Biochemist: The target is a cyclase from Thioalkalivibrio sp., with this sequence: MPSIETQAFLPADPHTVFRLLRNVEDFPRYTRTVETVTPLGGERYQWSVRVGGVRYQWVIEIIQSEEPERLAWKSVTGITNTGRYRLMPSRGGTDLRLVIDYTLNSRLLDKTVGRVAGPVVRRISAEVLERVQERLAAEAT

The starting minibinder is: MSEEEEERRRRLARELMRLFDEELEDLARRFREEEDEDEEVKEEYKELISSFSQILFFVFPFFIAVFIFNLEKKNQ

Computed backbone of the complex, before any changes:
């Protein structure tokens, strides 16, 4: 079963981090690519995003919300997946871990999405960390 | 939260979102360049882009938090 796993230290207390992650309805404010995140009741949320002029929609359900330590979801529609955050207090902030397990239903998806998703997430992770470090180094001077 | 802080969060998020947008657009472009008139293949590529988009947007909130909390705290 394919999985994505990533972690980082955040210089913010676990409750503050948890609340940002839990307030899923705020994410359209961060990007026009996420058009809406609509509550459907029962801890279910419909995400609508637009890529290349095409709208894609899926529904997730929050299945664990134990502030500040654990937040988890499962798919209701879209690709089969579960995801979970763990937030551990750490000196000066929070150690945040995310694990996503997912299943792709066809050989084409396995060979394409399954082979590229991990590397793409790792590349984005490296670029994010690099930009954070560059910004922090610039502030130190 | 002040209006300046909110605007800074939006600027930071837009910078991060460019990375996600680049990956999504690269995928969409590759689908288009493999021009195949077979209806079945076209449906499979739509499903590919949808699945890839879902995976990227499952990790998006994690990276928003990393970006905001590492950069925002230093400017308080």
């Amino acid at each position: 079963m394919p999985s994505i796993e990533t972690q980082a230290f955040l210089p913010a207390d676990p409750h503050t981090v948890f609340r940002l992650l839990r307030n899923v309805e705020d994410f359209p404010r961060y990007t026009r690519t996420v058009e809406t995140v609509t509550p459907l009741g029962g801890e279910r949320y419909q995400w609508s995003v637009r890529v290349g002029g095409v709208r894609y929609q899926w529904v997730i359900e929050i299945i664990q919300s134990e502030e500040p330590e654990r937040l988890a979801w499962k798919s209701v529609t879209g690709i089969t997946n579960t995801g979970r955050y763990r937030l551990m207090p750490s000196r000066g902030g929070t150690d945040l871990r995310l694990v996503i397990d997912y299943t792709l239903n066809s050989r084409l998806l396995d060979k394409t999405v399954g082979r590229v998703a991990g590397p793409v997430v790792r590349r984005i992770s490296a670029e994010v960390l690099e930009r954070v470090q560059e910004r922090l180094a610039a502030e130190a001077t | 939260m002040s209006e300046e802080e909110e605007e800074r969060r939006r600027r930071l998020a837009r910078e991060l979102m460019r990375l996600f947008d680049e990956e999504l657009e690269d995928l969409a472009r590759r689908f288009r360049e493999e021009e195949d008139e077979d209806e079945e293949v076209k449906e499979e590529y739509k499903e590919l882009i949808s699945s890839f988009s879902q995976i990227l947007f499952f990790v998006f909130p994690f990276f928003i938090a990393v970006f905001i909390f590492n950069l925002e705290k230093k400017n308080q």

Structural biologist: Every structure here, and every verdict on whether a mutation strengthens, weakens or preserves binding, is computed rather than measured.

Biochemist: In which direction does the binder mutation F58P push binding?

Structural biologist: Upward, in the prediction. F58, in the binder's second helix, lies against the target's W73, I79, N81 and I100. Proline keeps W73 and I100, and its backbone gains a hydrogen bond to the target's Y85. Proline usually disrupts helices, but here a compact ring and a local bend may fit better. This variant becomes the current lead.

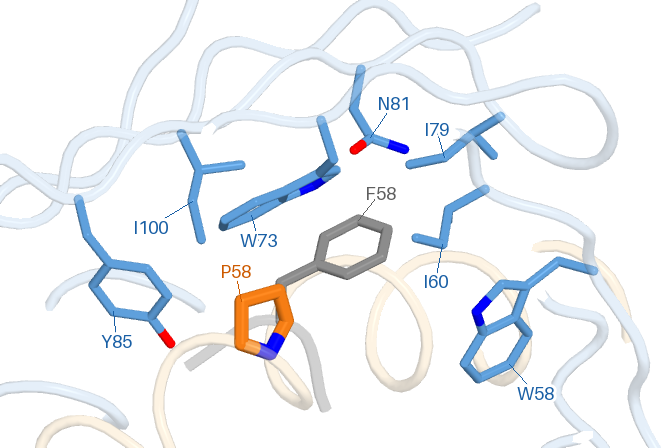
F58P near the target's W73, Y85 and I100, with the old side chain gray, the new one orange and target residues blue. Dashes in these pictures mark polar contacts in a single prediction; the text counts only contacts that most of the models share.

Biochemist: True or false: compared with the current lead, F62L changes binding very little.

Structural biologist: False; predicted binding deteriorates sharply. F62, further along that helix, nestles among the target's T6, Q7, A8, Y85, L96 and L98. With leucine, the binder cannot be placed reliably, which suggests this pocket needs a broad aromatic ring. F62 stays.

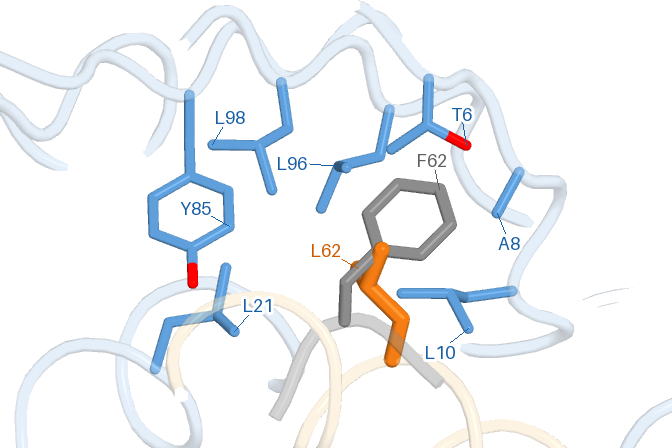
F62L with the target's T6, A8, Y85, L96 and L98.

Biochemist: Which way does binding move with N70K?

Structural biologist: Nowhere; it is predicted to stay flat. Near the end of the second helix, N70 touches the target's P11 and V132. Lysine keeps V132 and trades P11 for a hydrogen bond to the backbone of the target's F9, apparently an even exchange. The lead keeps asparagine.

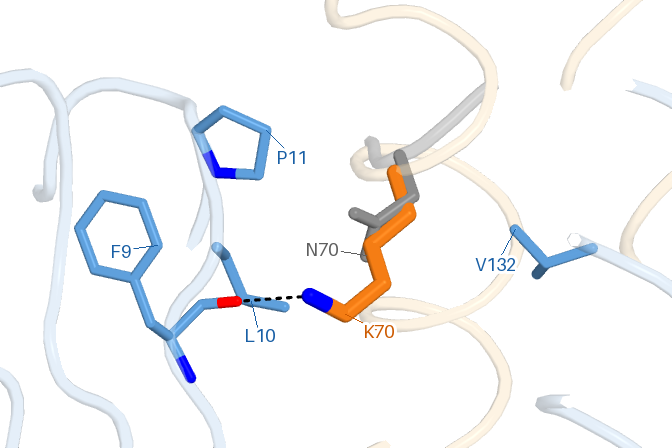
N70K beside the target's F9, P11 and V132.

Biochemist: Would the binder bind better or worse after I64L?

Structural biologist: Neither; the modelled binding is similar. I64, in the second helix, only grazes the target's L20 and F27, while leucine rests against its F27 and Y30. The binder's R14 and M17 lose contact with those same aromatics, perhaps cancelling the gain. The mutation is not kept.

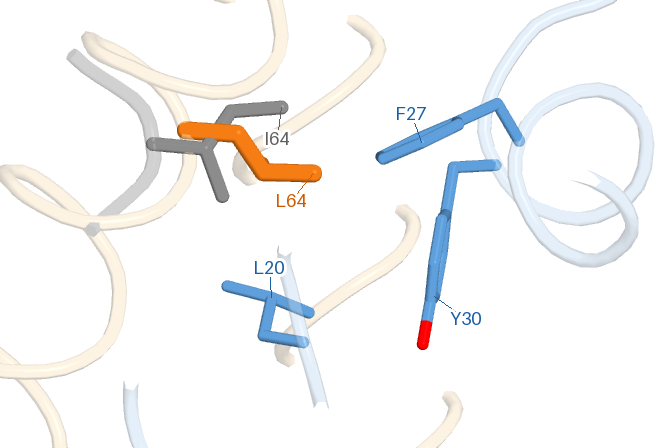
I64L with the target's L20, F27 and Y30.

Biochemist: Would L71E hurt the binder's grip on the target?

Structural biologist: Yes, it is expected to weaken binding greatly. L71, late in the second helix, covers the target's V132, R135 and L136. Glutamate merely brushes V132 and R135, forming no salt bridge. This patch seems to want a nonpolar partner despite its arginine, so leucine remains.

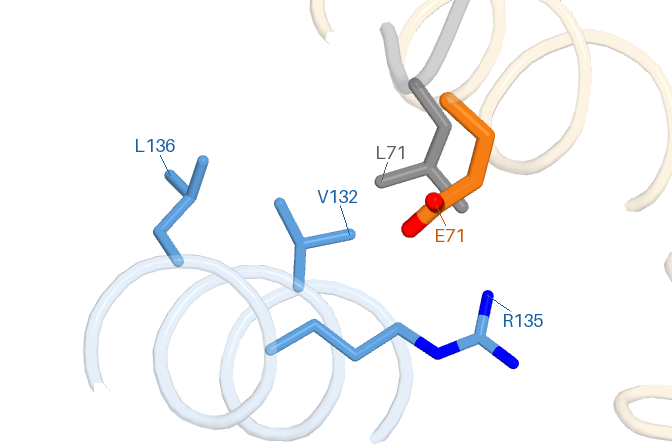
L71E next to the target's V132, R135 and L136.

Biochemist: Does A65V make the binder stickier?

Structural biologist: No, less sticky by prediction. A65, in the second helix, hardly reaches the target's L10 and L20. Valine engages both, plus L21, but the binder's V59 loses the target's L98 and its F67 loses R135. The extra bulk probably nudges the helix out of position. Alanine stays.

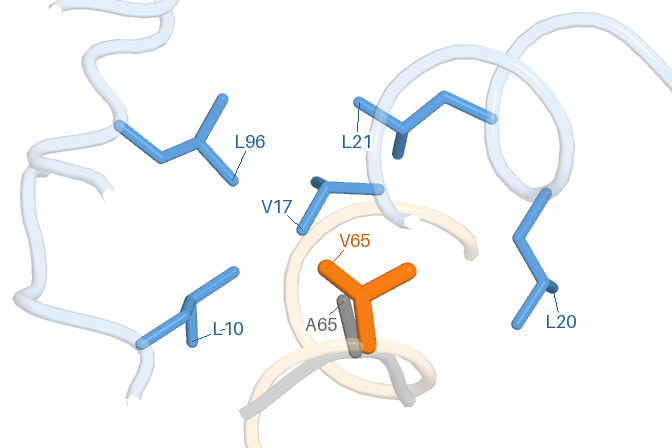
A65V among the target's L10, L20 and L21.

Biochemist: In which direction does E47I push binding?

Structural biologist: Nowhere; the computed binding stays put. E47, earlier in the second helix, hydrogen-bonds to the target's N105 and touches its L109. Isoleucine retains only L109, so the hydrogen bond appears dispensable. The lead is unchanged.

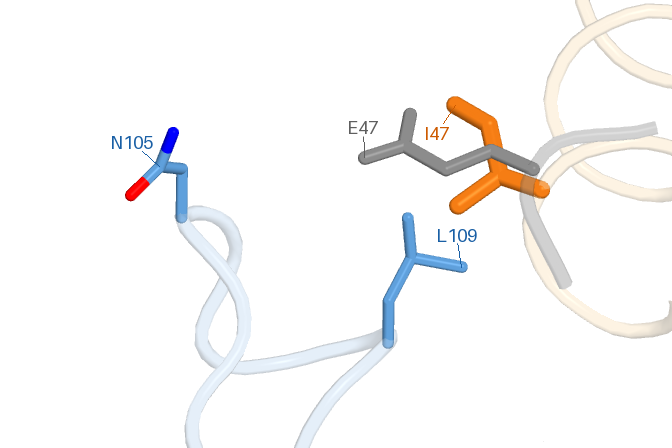
E47I beside the target's N105 and L109.

Biochemist: True or false: S51Y makes little difference to binding.

Structural biologist: False; predicted binding deteriorates. S51, a turn further along, touches the target's I79. Tyrosine also reaches its L104 and L109, but the binder's M17 loses the target's F27 and its V59 loses V121. Accommodating the ring may disturb the fit elsewhere, and serine stays.

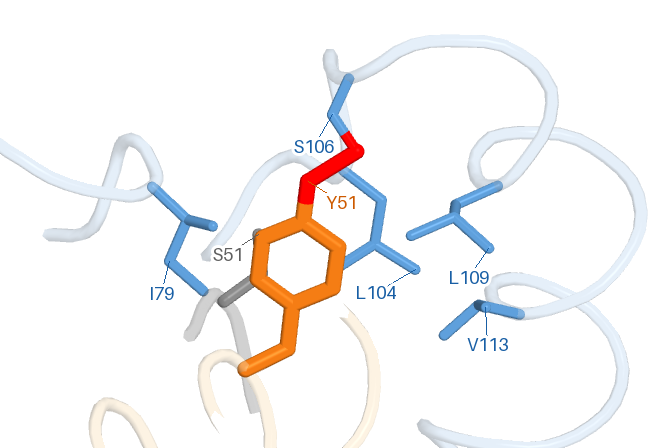
S51Y with the target's I79, L104 and L109.

Biochemist: Which way does binding move with V59L?

Structural biologist: Downward, as modelled. V59, in the second helix, sits between the target's L98 and V121. Leucine swaps V121 for I100, while the binder's F63 and F67 lose the target's V121 and V128, respectively. The longer side chain may ease the binder away from that target helix. Valine is retained.

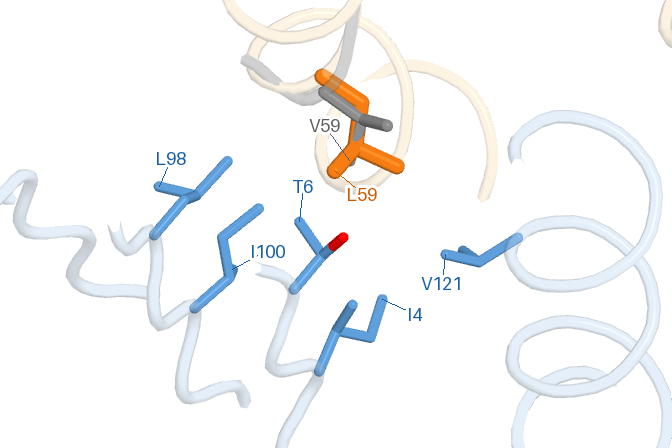
V59L near the target's L98, I100 and V121.

Biochemist: Is binding better or worse after E15D?

Structural biologist: Worse, according to the prediction. E15, in the binder's first helix, forms salt bridges with the target's R131 and R135. Aspartate has the same charge but holds only R135, presumably because it is shorter. The lead keeps glutamate.

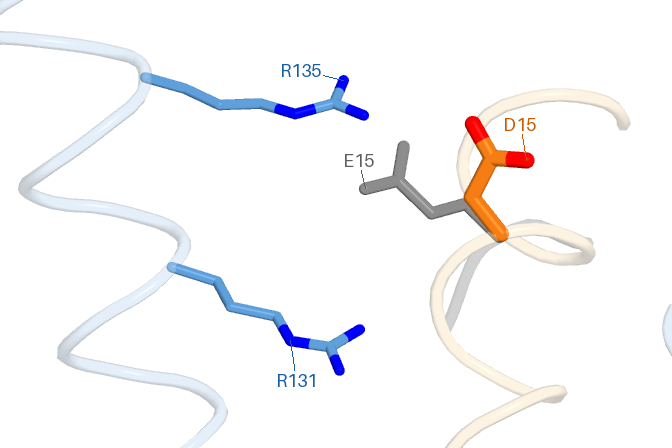
E15D with the target's R131 and R135.

Biochemist: Would L27K loosen the binder's grip?

Structural biologist: Yes, severely, in the prediction. The binder's L27, in the first helix, only skims the target's V116, yet lysine leaves no trustworthy binding arrangement. So faint a contact doesn't explain this; the leucine may support the binder's own fold. It stays.

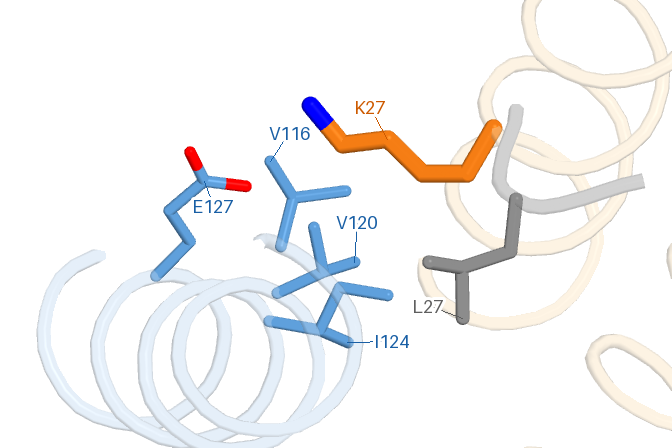
L27K near the target's V116, V120 and I124.

Biochemist: Does A65L make the binder stickier?

Structural biologist: No, it is predicted to be far less sticky. Where alanine just grazes the target's L10 and L20, leucine presses against L20 and L21, and the binder's F69 loses the target's V17. Leucine is larger than valine and fares worse, consistent with a cramped site. Alanine remains.

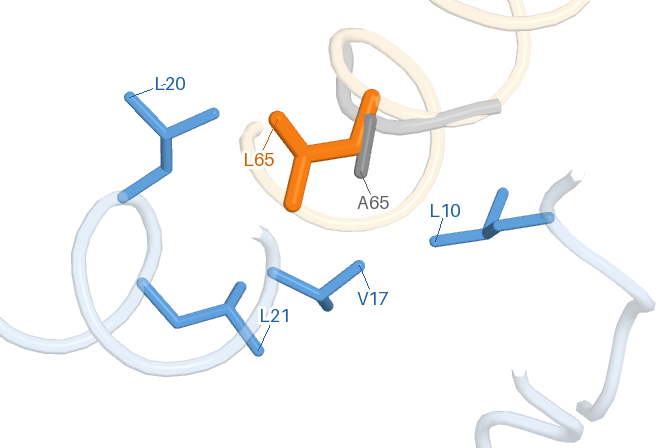
A65L among the target's L10, V17, L20 and L21.

Biochemist: In which direction does L24P push binding?

Structural biologist: Steeply downward, as computed. L24, in the first helix, leans on the target's V51. With proline, no dependable complex emerges. Proline shortens the side chain and removes a backbone hydrogen-bond donor, so it plausibly damages both the contact and the helix. It is not adopted.

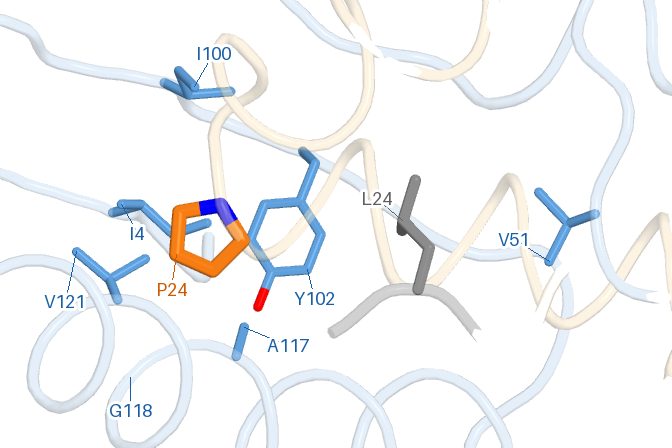
L24P laid onto the earlier design's pose, with the target's V51, Y102 and A117.

Biochemist: True or false: Q54M changes binding very little.

Structural biologist: True, by prediction. Q54, in the second helix, contacts the target's W58, G78 and I79 and hydrogen-bonds to the backbone of its T77 and I79. Methionine gives up those bonds and lies against W58, S75 and G78. Nonpolar packing may compensate, but the lead keeps glutamine.

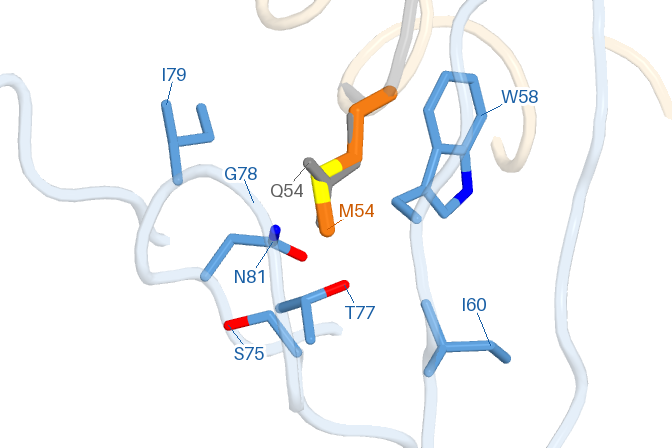
Q54M with the target's W58, S75, T77, G78 and I79.

Biochemist: Which way does binding move with L56D?

Structural biologist: Far downward in the model. L56, in the second helix, lightly touches the target's V120 and V121. Aspartate leaves the binder's placement uncertain. A charge in these nonpolar surroundings is probably costly, and aspartate also favors helices less than leucine does. L56 stays.

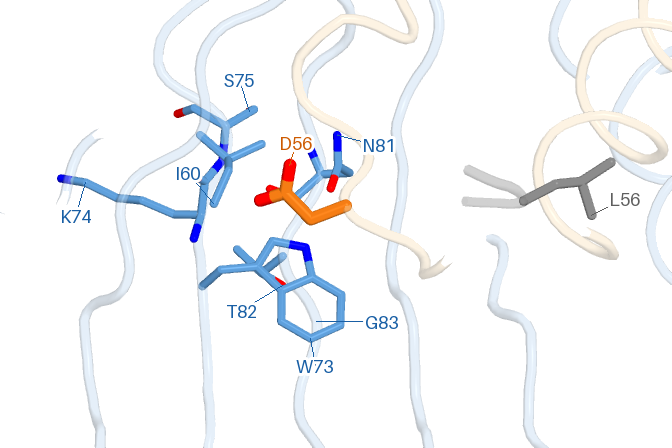
L56D laid onto the earlier design's pose, with the target's I60, W73 and N81.

Biochemist: Would binding be better or worse after S53R?

Structural biologist: Much worse, the prediction says. S53, also in the second helix, tucks against the target's W58. Arginine can stack on tryptophan, but this variant yields no convincing bound structure. There may be no room for a long, charged side chain, and serine is kept.

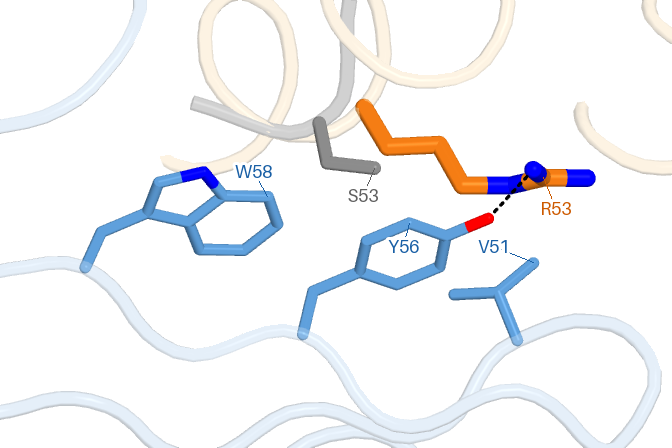
S53R beside the target's V51, Y56 and W58.

Biochemist: Would P61Q hurt the binder's grip?

Structural biologist: No, it is predicted to improve it. P61, in the second helix, touches the target's F27. Glutamine keeps that contact, reaches the target's L21 and hydrogen-bonds to the backbone of its L20. The binder's R10 also gains a salt bridge to the target's D26. Satisfying a backbone group probably helps, as may removing a proline so close to the binder's P58. This variant becomes the current lead.

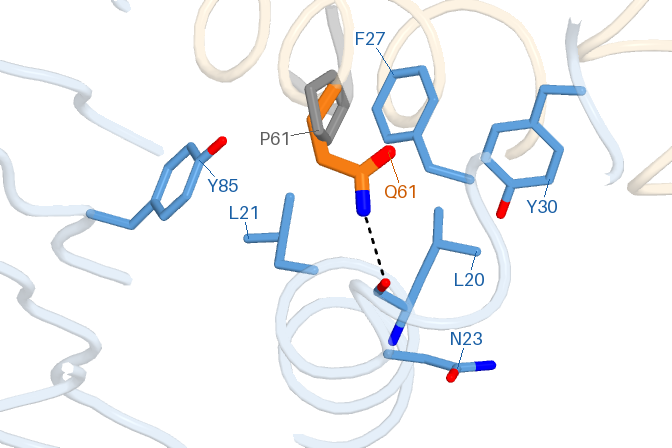
P61Q with the target's L20, L21 and F27.

Biochemist: Does E47D make this lead stickier?

Structural biologist: No, about equally sticky as modelled. The binder's E47 rests on the target's L109, which the shorter aspartate scarcely reaches. Isoleucine was neutral too, so this position seems to contribute little. Glutamate stays.

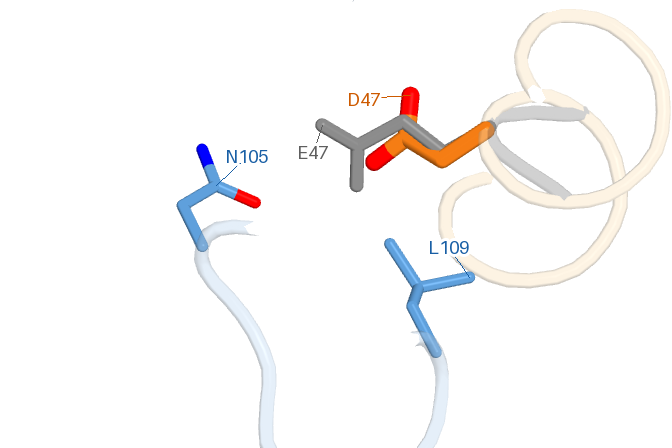
E47D near the target's N105 and L109.

Biochemist: In which direction does N70K push binding, now that Q61 is in place?

Structural biologist: Nowhere; predicted binding again holds steady. Lysine once more keeps the target's V132 and exchanges P11 for a hydrogen bond to the F9 backbone. The trade looks even in both backgrounds, so asparagine remains.

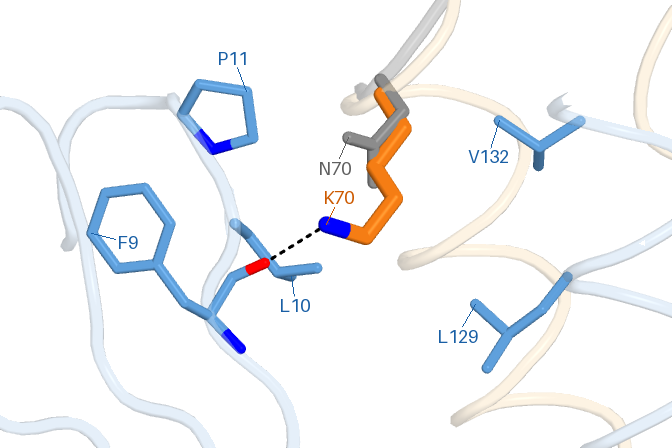
N70K in the Q61 background, with the target's F9, P11 and V132.

Biochemist: Which design comes out best overall?

Structural biologist: The one carrying F58P and P61Q. It is predicted to bind far better than the start, with a confidently modelled interface. Its sequence is: MSEEEEERRRRLARELMRLFDEELEDLARRFREEEDEDEEVKEEYKELISSFSQILFPVFQFFIAVFIFNLEKKNQ

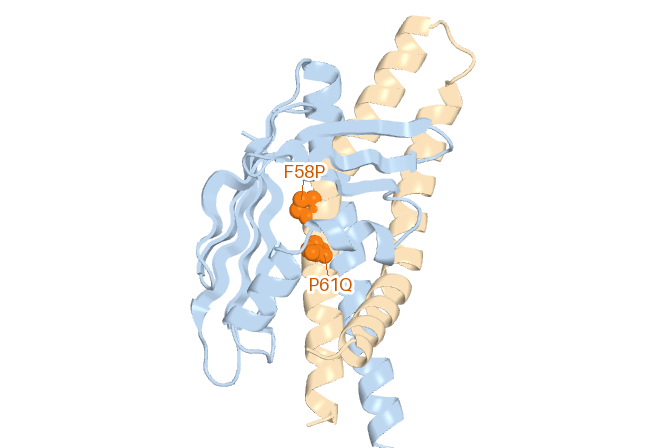
The final complex, with the target pale blue, the binder pale orange and the side chains changed by F58P and P61Q as orange spheres.

Biochemist: So what does this target want from a binder?

Structural biologist: The predictions favor a closely fitted, largely nonpolar second helix. On the binder, that means aromatic F62 in the pocket around the target's Y85, L96 and L98, leucine at 71 over its R135 and L136, and valine at 59 between its L98 and V121. The binder's F52, F57, F63, F67 and F69 also make broad contact, though no variant tests them.

They also favor proline at binder position 58 and glutamine at 61, which hydrogen-bond to the target's Y85 and L20 backbone, respectively. In the first helix, glutamate at 15 has the reach for the target's R131 and R135. Binder positions 47, 54, 64 and 70 tolerate the substitutions tried, without predicted gain.

The changes to avoid are bulky replacements for the binder's small S51, S53 and A65, charges in place of its L27, L56 and L71, and proline at 24. Added contacts alone do not make a better design here: the predictions favor side chains that fit without displacing the rest of the binder.